# Side-chain preferences at the interface of a minibinder and a phage tail protein

The starting design is an 86-residue helical minibinder that lies against a phage tail protein mainly through its first helix. The structures are computed, and each outcome describes how binding is predicted to shift, with nothing measured in an experiment.

Target sequence: MDLTGYLTINGTDLWTQHHCFLAETERGGHVNMDALLRMPKAKEITTVDFREHNGVELPDNPDVKLSSIERTLQFWLSAQSAAVRLQRYKQVAALLVSGKLAMAVKNYRTYNLIYQDMPAEPEWYDSQDGSLYGVLFSVKFLEPQPEV

Starting design: SSFEELGLTYFALANNRDEFGFEPELIREVKKEAVAHGREVIRTGKISPEDAKAGKKLLEAILLDDPDDDPEIFEEIKEIYRRLFG

The two are predicted to dock like this:
Amino acid sequence: MDLTGYLTINGTDLWTQHHCFLAETERGGHVNMDALLRMPKAKEITTVDFREHNGVELPDNPDVKLSSIERTLQFWLSAQSAAVRLQRYKQVAALLVSGKLAMAVKNYRTYNLIYQDMPAEPEWYDSQDGSLYGVLFSVKFLEPQPEV
Amino acid sequence: SSFEELGLTYFALANNRDEFGFEPELIREVKKEAVAHGREVIRTGKISPEDAKAGKKLLEAILLDDPDDDPEIFEEIKEIYRRLFG
Repeated sequence: MDLTGYLTINGTDLWTQHHCFLAETERGGHVNMDALLRMPKAKEITTVDFREHNGVELPDNPDVKLSSIERTLQFWLSAQSAAVRLQRYKQVAALLVSGKLAMAVKNYRTYNLIYQDMPAEPEWYDSQDGSLYGVLFSVKFLEPQPEV
Repeated sequence: SSFEELGLTYFALANNRDEFGFEPELIREVKKEAVAHGREVIRTGKISPEDAKAGKKLLEAILLDDPDDDPEIFEEIKEIYRRLFG
């Protein structure tokens, strides 16, 4: 399979450079979809609470501003050896902490992100016959200025 | 590629196909690789318990999805499933 062009970070194609892509573990799993499509919270809007009125009053022409949002994505990375897997994992880690990240999802949008955390331990996979070495890992990003 | 790797990729592509507009050709390529791996397992009789579990899950998921997309590949997956897990 050739996943070239579907997922890039700062122009680096995760598939061709690191053999890395989005991963879901189950049919109907939507961890990555939920993370990418979730709406940010609106910032608090100033309201006026008059005793004589039900509820609260809004300003004329209210302007909704969005708070930053955290997006946690799940990835799989693989290699033909444990040494190459470690090298690829370290290269991805270095890219993730390199600063501002422009993550492009083909046919959808570009997310402007910054690395925040790896919230869980990576899960390392060694095939019994030594033909495949993989790692499943999640990364929490912050989108400081989310787009709609 | 193993069934474990193919499964993780298949679910990422197929579960989110409509939302992210993944091309049908890409999903078809993953299915073809699943056929190729399944045939190799049949030929050698060798599969790890973990890859067998992942393969059963993957092939069942493909068989639950729309057969009209790739009828020839669907029939190949059905035969491999029957021989390995049926």

Near the beginning of helix 1, binder E5 hydrogen-bonds to target W76 and S78. Binder L8, F11, A12 and N15 then follow the target segment from L22 to G29, most of it loop, and binder E19 and F20 reach target M33. The binder's next loop and helix 2 cover target M1, L3 and Y6, while helix 3 meets target T25 and R27, the latter in a salt bridge with binder D65.

All changes are made in the binder, and each mutant is built from the best design so far and compared with it.

## Helix 1 and the loop that follows it

The change F11Y is predicted to be neutral and is not kept. Tyrosine lies along target E24, T25, E26 and R27 just as phenylalanine does, which suggests that the ring provides the contact and the hydroxyl adds little.

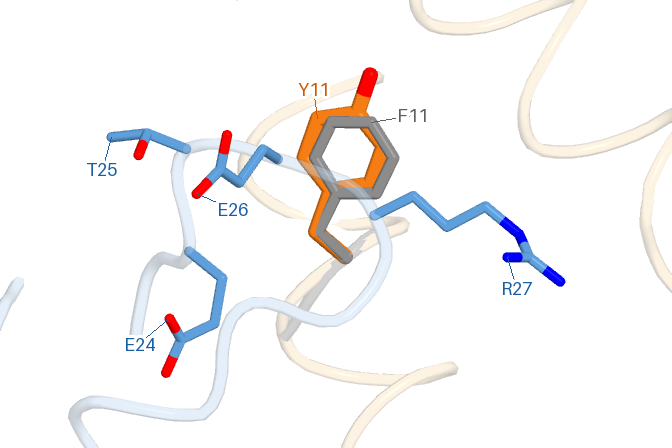
F11Y beside target E24 to R27, with the old side chain in gray, the new one in orange and target residues in blue. In every panel, a dashed line is a polar contact in that particular model; the text goes by what most predictions agree on, which may be fewer bonds.

E23D, in the loop after helix 1, is expected to make little difference. The shorter aspartate still hydrogen-bonds to target Y6, using its backbone, while binder E5 loses its hydrogen bond to target W76. Glutamate stays.

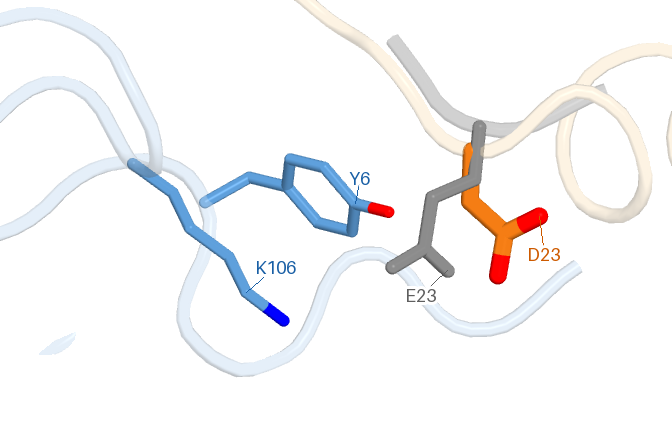
E23D with target Y6 and K106.

Together, L8I and E19L are predicted to be beneficial, and this mutant becomes the best design so far. Isoleucine keeps target A23 and W76 but gives up T25 and a backbone hydrogen bond to E24. Position 19 moves from target M33 to L36, V105 and Y108, a largely nonpolar patch that plausibly suits leucine better than glutamate. Binder F20 also gains contacts with target Y6, F21 and N107. Neither change can be credited alone.

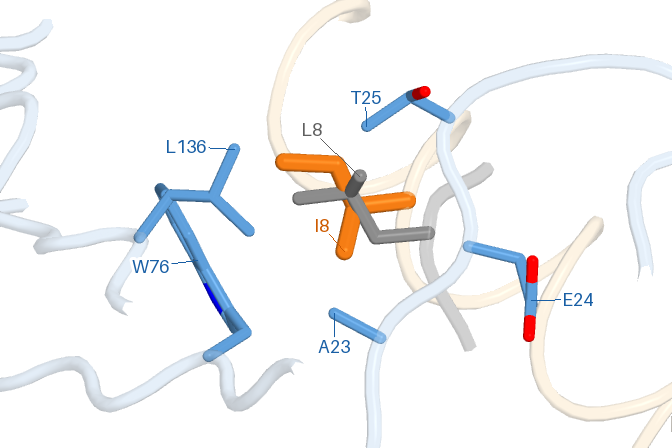
L8I among target A23, E24, T25, W76 and L136.

On this new background, F11Y is again predicted to be neutral. Either ring covers the same stretch of target loop, E24 to R27, and phenylalanine is retained.

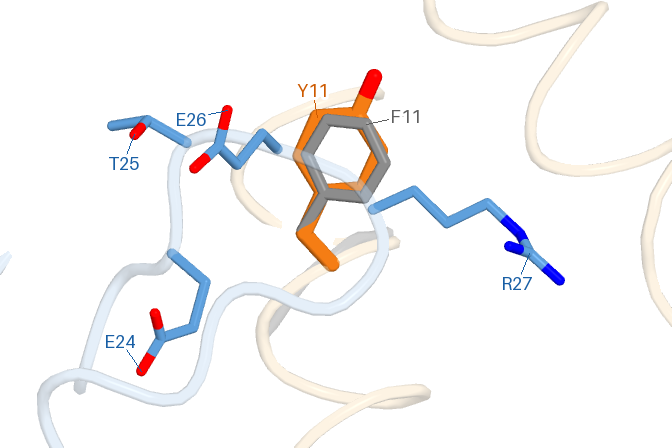
F11Y against target E24, T25, E26 and R27.

At the same position, F11R is expected to hurt greatly. Arginine hydrogen-bonds to the backbone of target E24 and T25 but loses contact with R27, and binder N15, F20 and E23 also give up hydrogen bonds. Although a positive charge might seem suited to the neighbouring glutamates, this loop appears to prefer a flat aromatic surface.

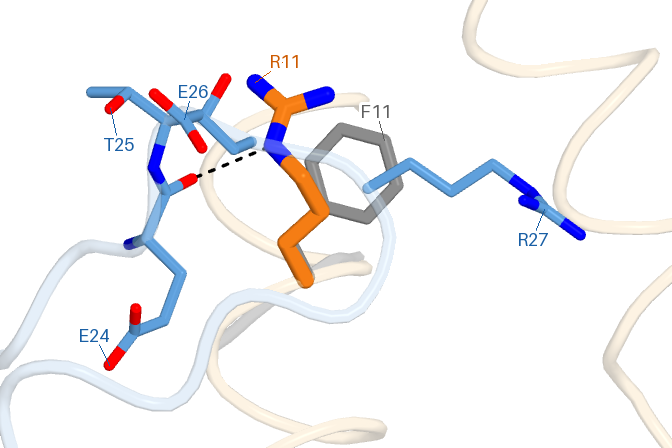
F11R alongside the target loop from E24 to R27.

E4S, near the start of helix 1, is expected neither to help nor to hurt, and is set aside. Serine touches target Y125 as glutamate does, so the negative charge seems dispensable.

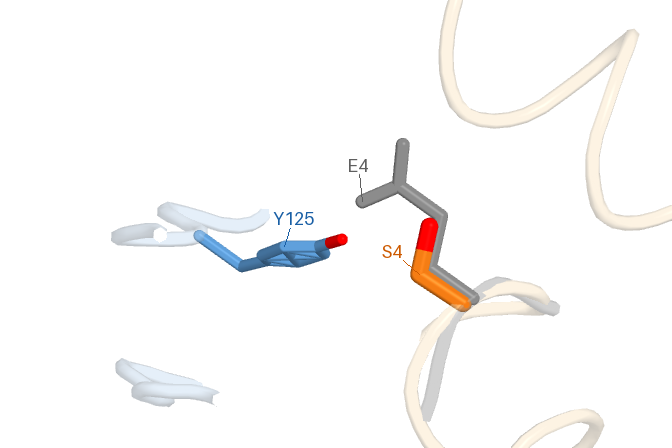
E4S next to target Y125.

Midway along the helix, L13V is predicted to be deleterious. Leucine only grazes target M1 and L3, whereas valine settles against M1, and binder E4 loses target Y125. These contacts do not clearly explain the result, though the lower helix propensity of a β-branched residue may contribute.

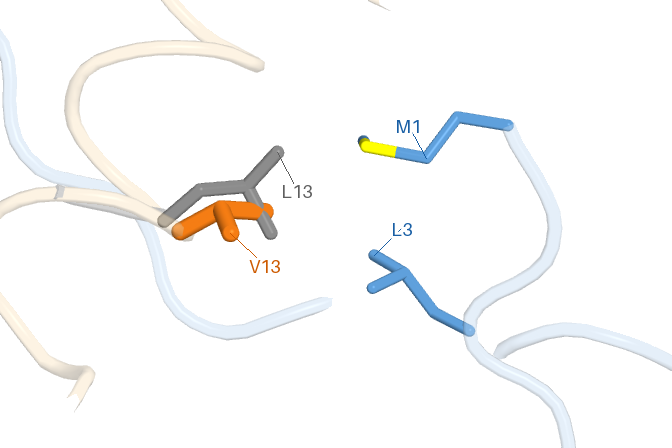
L13V with target M1 and L3.

The loop change F22L is predicted to be strongly deleterious. Phenylalanine spans target L3, Y6 and F21, of which leucine reaches only Y6. Binder L13 picks up target L3, but binder L19 loses target V105. Hydrophobicity alone therefore seems insufficient, probably because bridging this cluster takes the breadth of a ring.

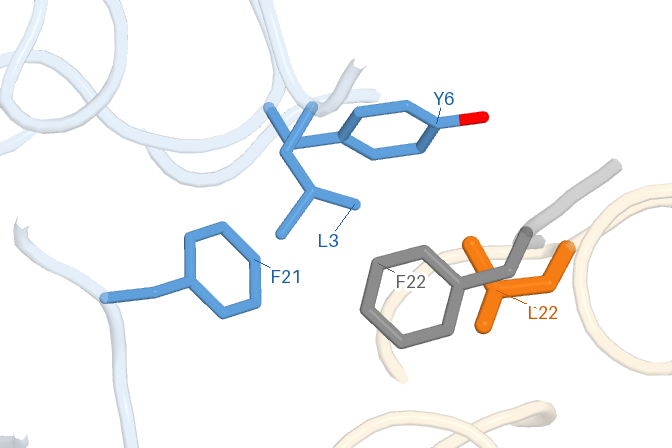
F22L facing target L3, Y6 and F21.

The mutant combining N16V and D18I in helix 1 is expected to hurt binding. Position 16 remains at the margin of the interface, while isoleucine meets target M33 where aspartate has no lasting contact. Binder N15 trades its hydrogen bonds to the backbone of target E26 and G28 for bonding to M33. A looser hold on that loop may be the cost, though it cannot be assigned to either change.

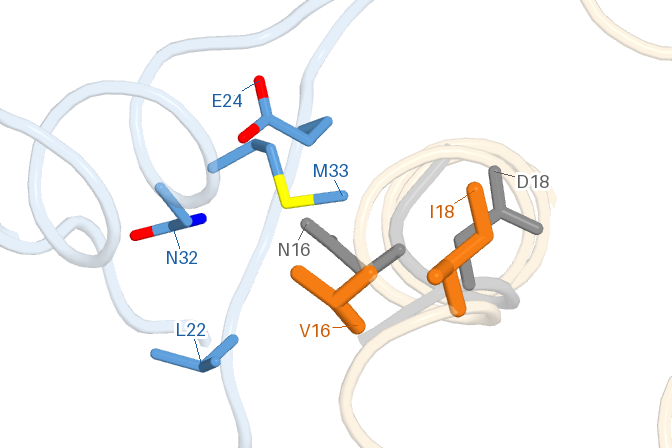
N16V and D18I near target L22, E24, N32 and M33.

G21F, just past the helix, is predicted to be deleterious. Glycine skims target Y6, and the much larger ring merely skims Y6 and K106, while binder E5 loses its packing against target W76. Glycine can adopt backbone angles that other residues tolerate poorly, and this turn may depend on them.

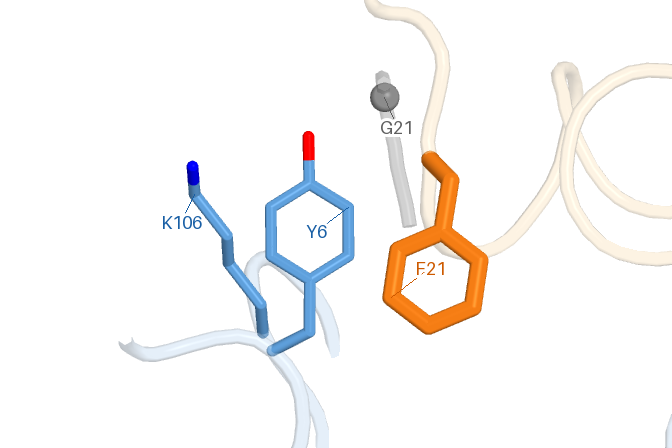
G21F near target Y6 and K106.

Pairing the reversion I8L with F22W is expected to hurt. Leucine recovers target T25 and the backbone bond to E24. Tryptophan keeps target Y6 and F21, loses L3, and adds V105 and a hydrogen bond to the K106 backbone. Binder L19 meanwhile leaves target L36 and V105, so the larger ring may crowd it, although the reversion could also be responsible.

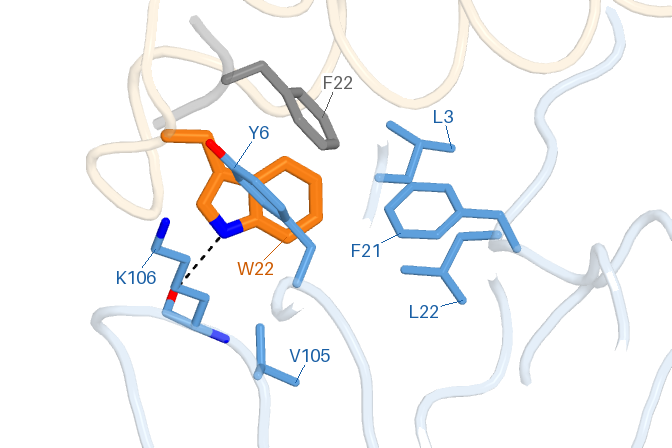
F22W among target L3, Y6, F21, L22, V105 and K106.

## Around target W76 and the neighbouring loops

I8L combined with L64D, in helix 3, is predicted to be strongly deleterious. Position 8 keeps target W76 and exchanges A23 for T25. Aspartate stays against target R27 and adds a salt bridge, yet binder E5 no longer rests on target W76 and binder N15 loses its bond to target G28. The charge pair may be a poor substitute for leucine's nonpolar contact, but its effect is not isolated.

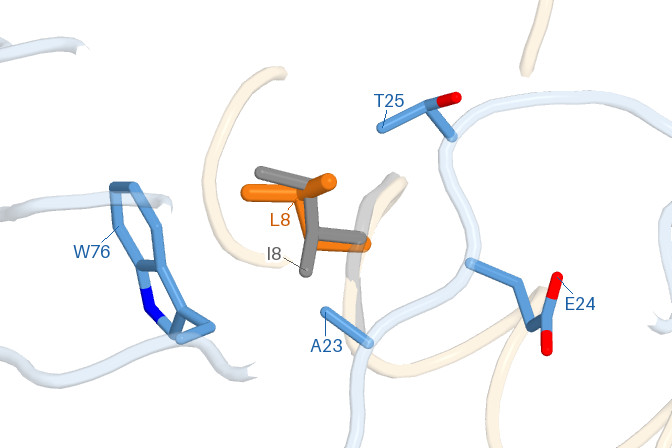
I8L with target A23, E24, T25 and W76.

E4K is expected to help greatly, and it joins L8I and E19L in the best design so far. Lysine keeps target Y125 and extends to W76, while binder S2 and E50 also come against target Y125 and binder L13 meets target M1. Since serine here is predicted to be neutral, removing the acid is unlikely to be enough. The gain more plausibly comes from a long, positively charged side chain lying against aromatic rings.

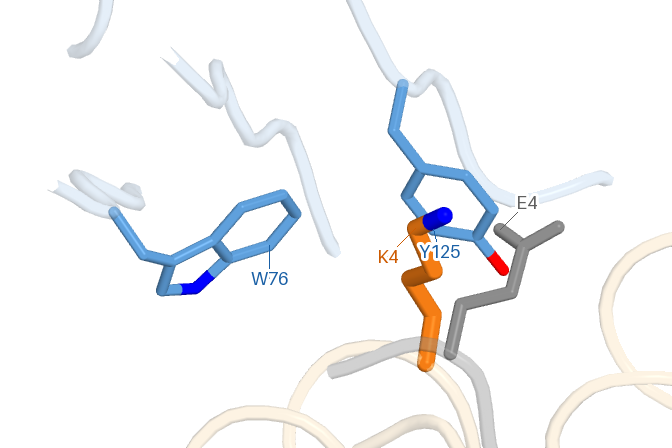
E4K beside target W76 and Y125.

With E33F in helix 2, I8L gives a mutant predicted to be deleterious. Leucine adds target T25 and L136 to A23 and W76, while phenylalanine, like glutamate, only brushes target M1. Elsewhere the contacts shift both ways, with binder A12 gaining target A23 and binder F20 losing target F21, and they offer no clear cause.

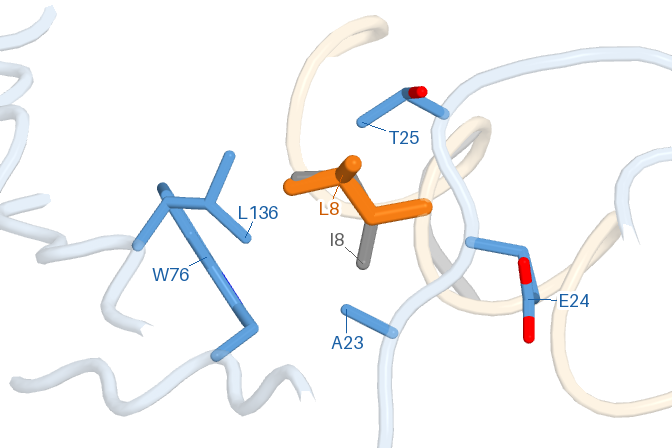
I8L surrounded by target A23, E24, T25, W76 and L136.

A12Y, in the middle of helix 1, is expected to hurt. Alanine sits lightly against target L22 to E24, whereas tyrosine presses on L3, F21 and L22. Binder F20 and F22 both lose target F21, which suggests that the new ring displaces neighbours already well placed there.

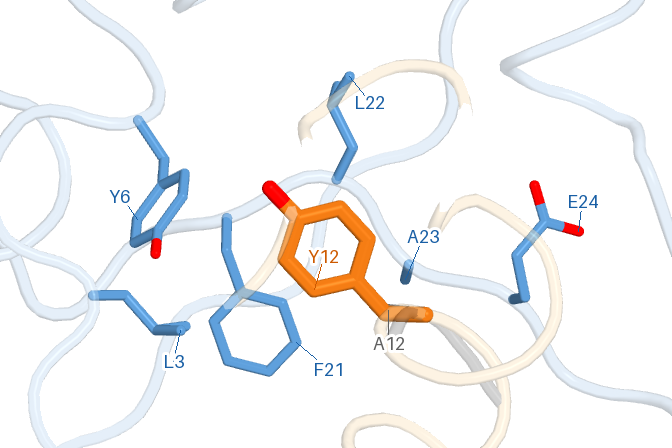
A12Y among target L3, Y6 and F21 to E24.

One turn earlier, T9Y is predicted to be beneficial and is carried forward. Threonine scarcely reaches target M1, but tyrosine rests against M1, W15 and W76. Although binder L13 and L26 lose target M1, the ring appears to compensate by covering nonpolar and aromatic surface beyond the reach of threonine.

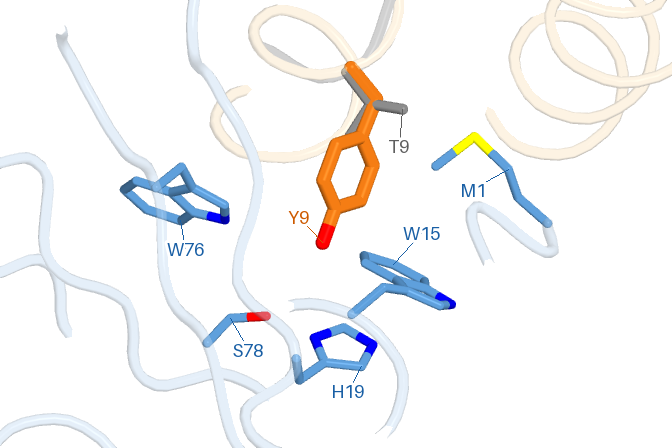
T9Y with target M1, W15, H19, W76 and S78.

## The rim and centre of the interface

G7R in helix 1 and V30A in helix 2 are together expected to hurt. Arginine makes only glancing contact with target E24 and T25, little more than glycine does, and alanine largely gives up valine's contact with target M1. Binder S1, S2 and F22 also lose contacts, though binder Y9 gains a hydrogen bond to target H19. Reduced packing is a plausible cause, but the two changes cannot be separated.

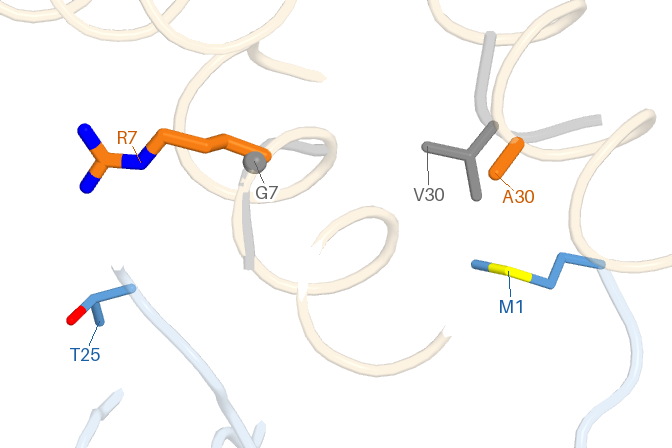
G7R and V30A with target M1 and T25.

I47L, in the loop before helix 3, is predicted to be neutral and is not adopted. Both isomers lie at the very edge of contact with target Q128, and a new hydrogen bond from binder S2 to target Y125 brings no evident advantage.

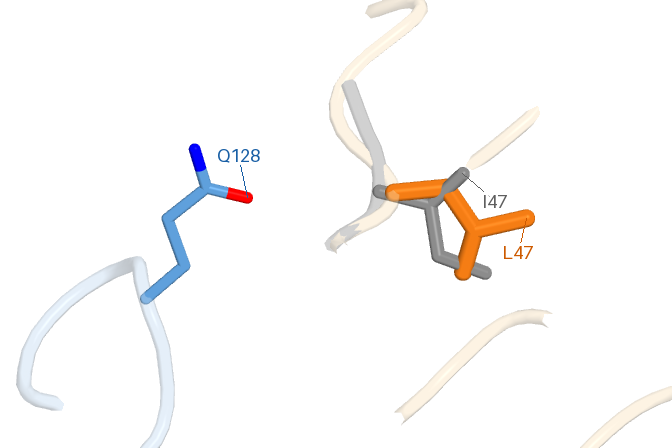
I47L near target Q128.

F11V with F20I is predicted to be highly deleterious. Valine keeps target E24 and E26 but loses T25 and R27, while isoleucine retains target V105 and loses Y6, F21 and L22. Binder S1, S2 and E5 shed contacts as well. Smaller, β-branched residues apparently cannot cover the surface that these helix 1 rings do, though the share of each change is unknown.

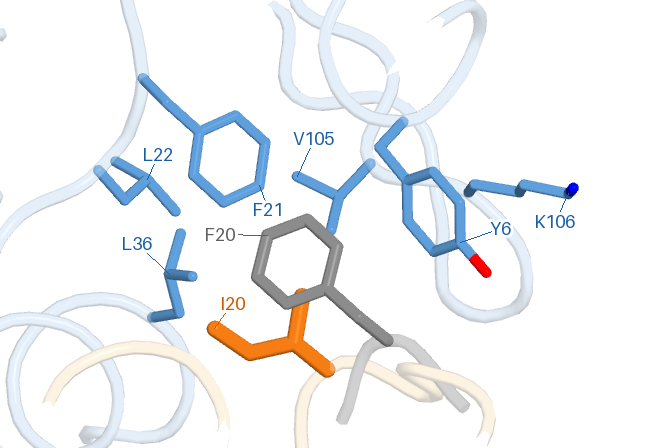
F20I among target Y6, F21, L22, L36, V105 and K106.

## What the target wants from a binder

The best design overall carries E4K, L8I, T9Y and E19L, and is predicted to bind far better than the starting design, with a confidently modelled interface.

Final design: SSFKELGIYYFALANNRDLFGFEPELIREVKKEAVAHGREVIRTGKISPEDAKAGKKLLEAILLDDPDDDPEIFEEIKEIYRRLFG

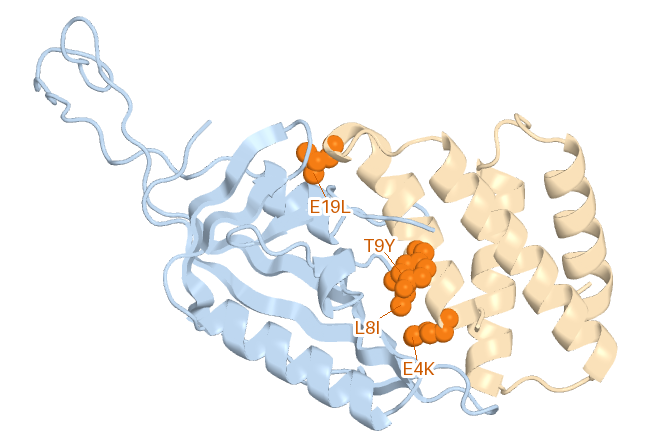
The whole final complex, with the target in pale blue, the binder in pale orange and the side chains that differ from the start as orange spheres.

The predictions favor an interface carried by helix 1 and the loop after it. At one end, they favor lysine at binder position 4, against target W76 and Y125, and tyrosine at position 9, against target M1, W15 and W76. Isoleucine at 8 and leucine at 19 are favored as a pair, the leucine meeting target L36, V105 and Y108.

Aromatic rings are preferred along the rest of this face. Binder position 11 accepts phenylalanine or tyrosine over target E24 to R27, and position 22 does best with phenylalanine against target L3, Y6 and F21. Keeping binder F20, V30 and L64 is also favored, although that evidence comes only from paired changes. Hydrogen bonds from binder E5 and N15 and the salt bridge from binder D65 persist in the final model, but no mutant tests them directly.

The predictions tolerate conservative changes at binder positions 23 and 47. They disfavor arginine at 11, leucine at 22, valine at 13, and a bulky ring in place of binder A12 or G21. Added bulk appears useful where it reaches additional target surface, as at position 9, and costly where it displaces the binder's own aromatic contacts.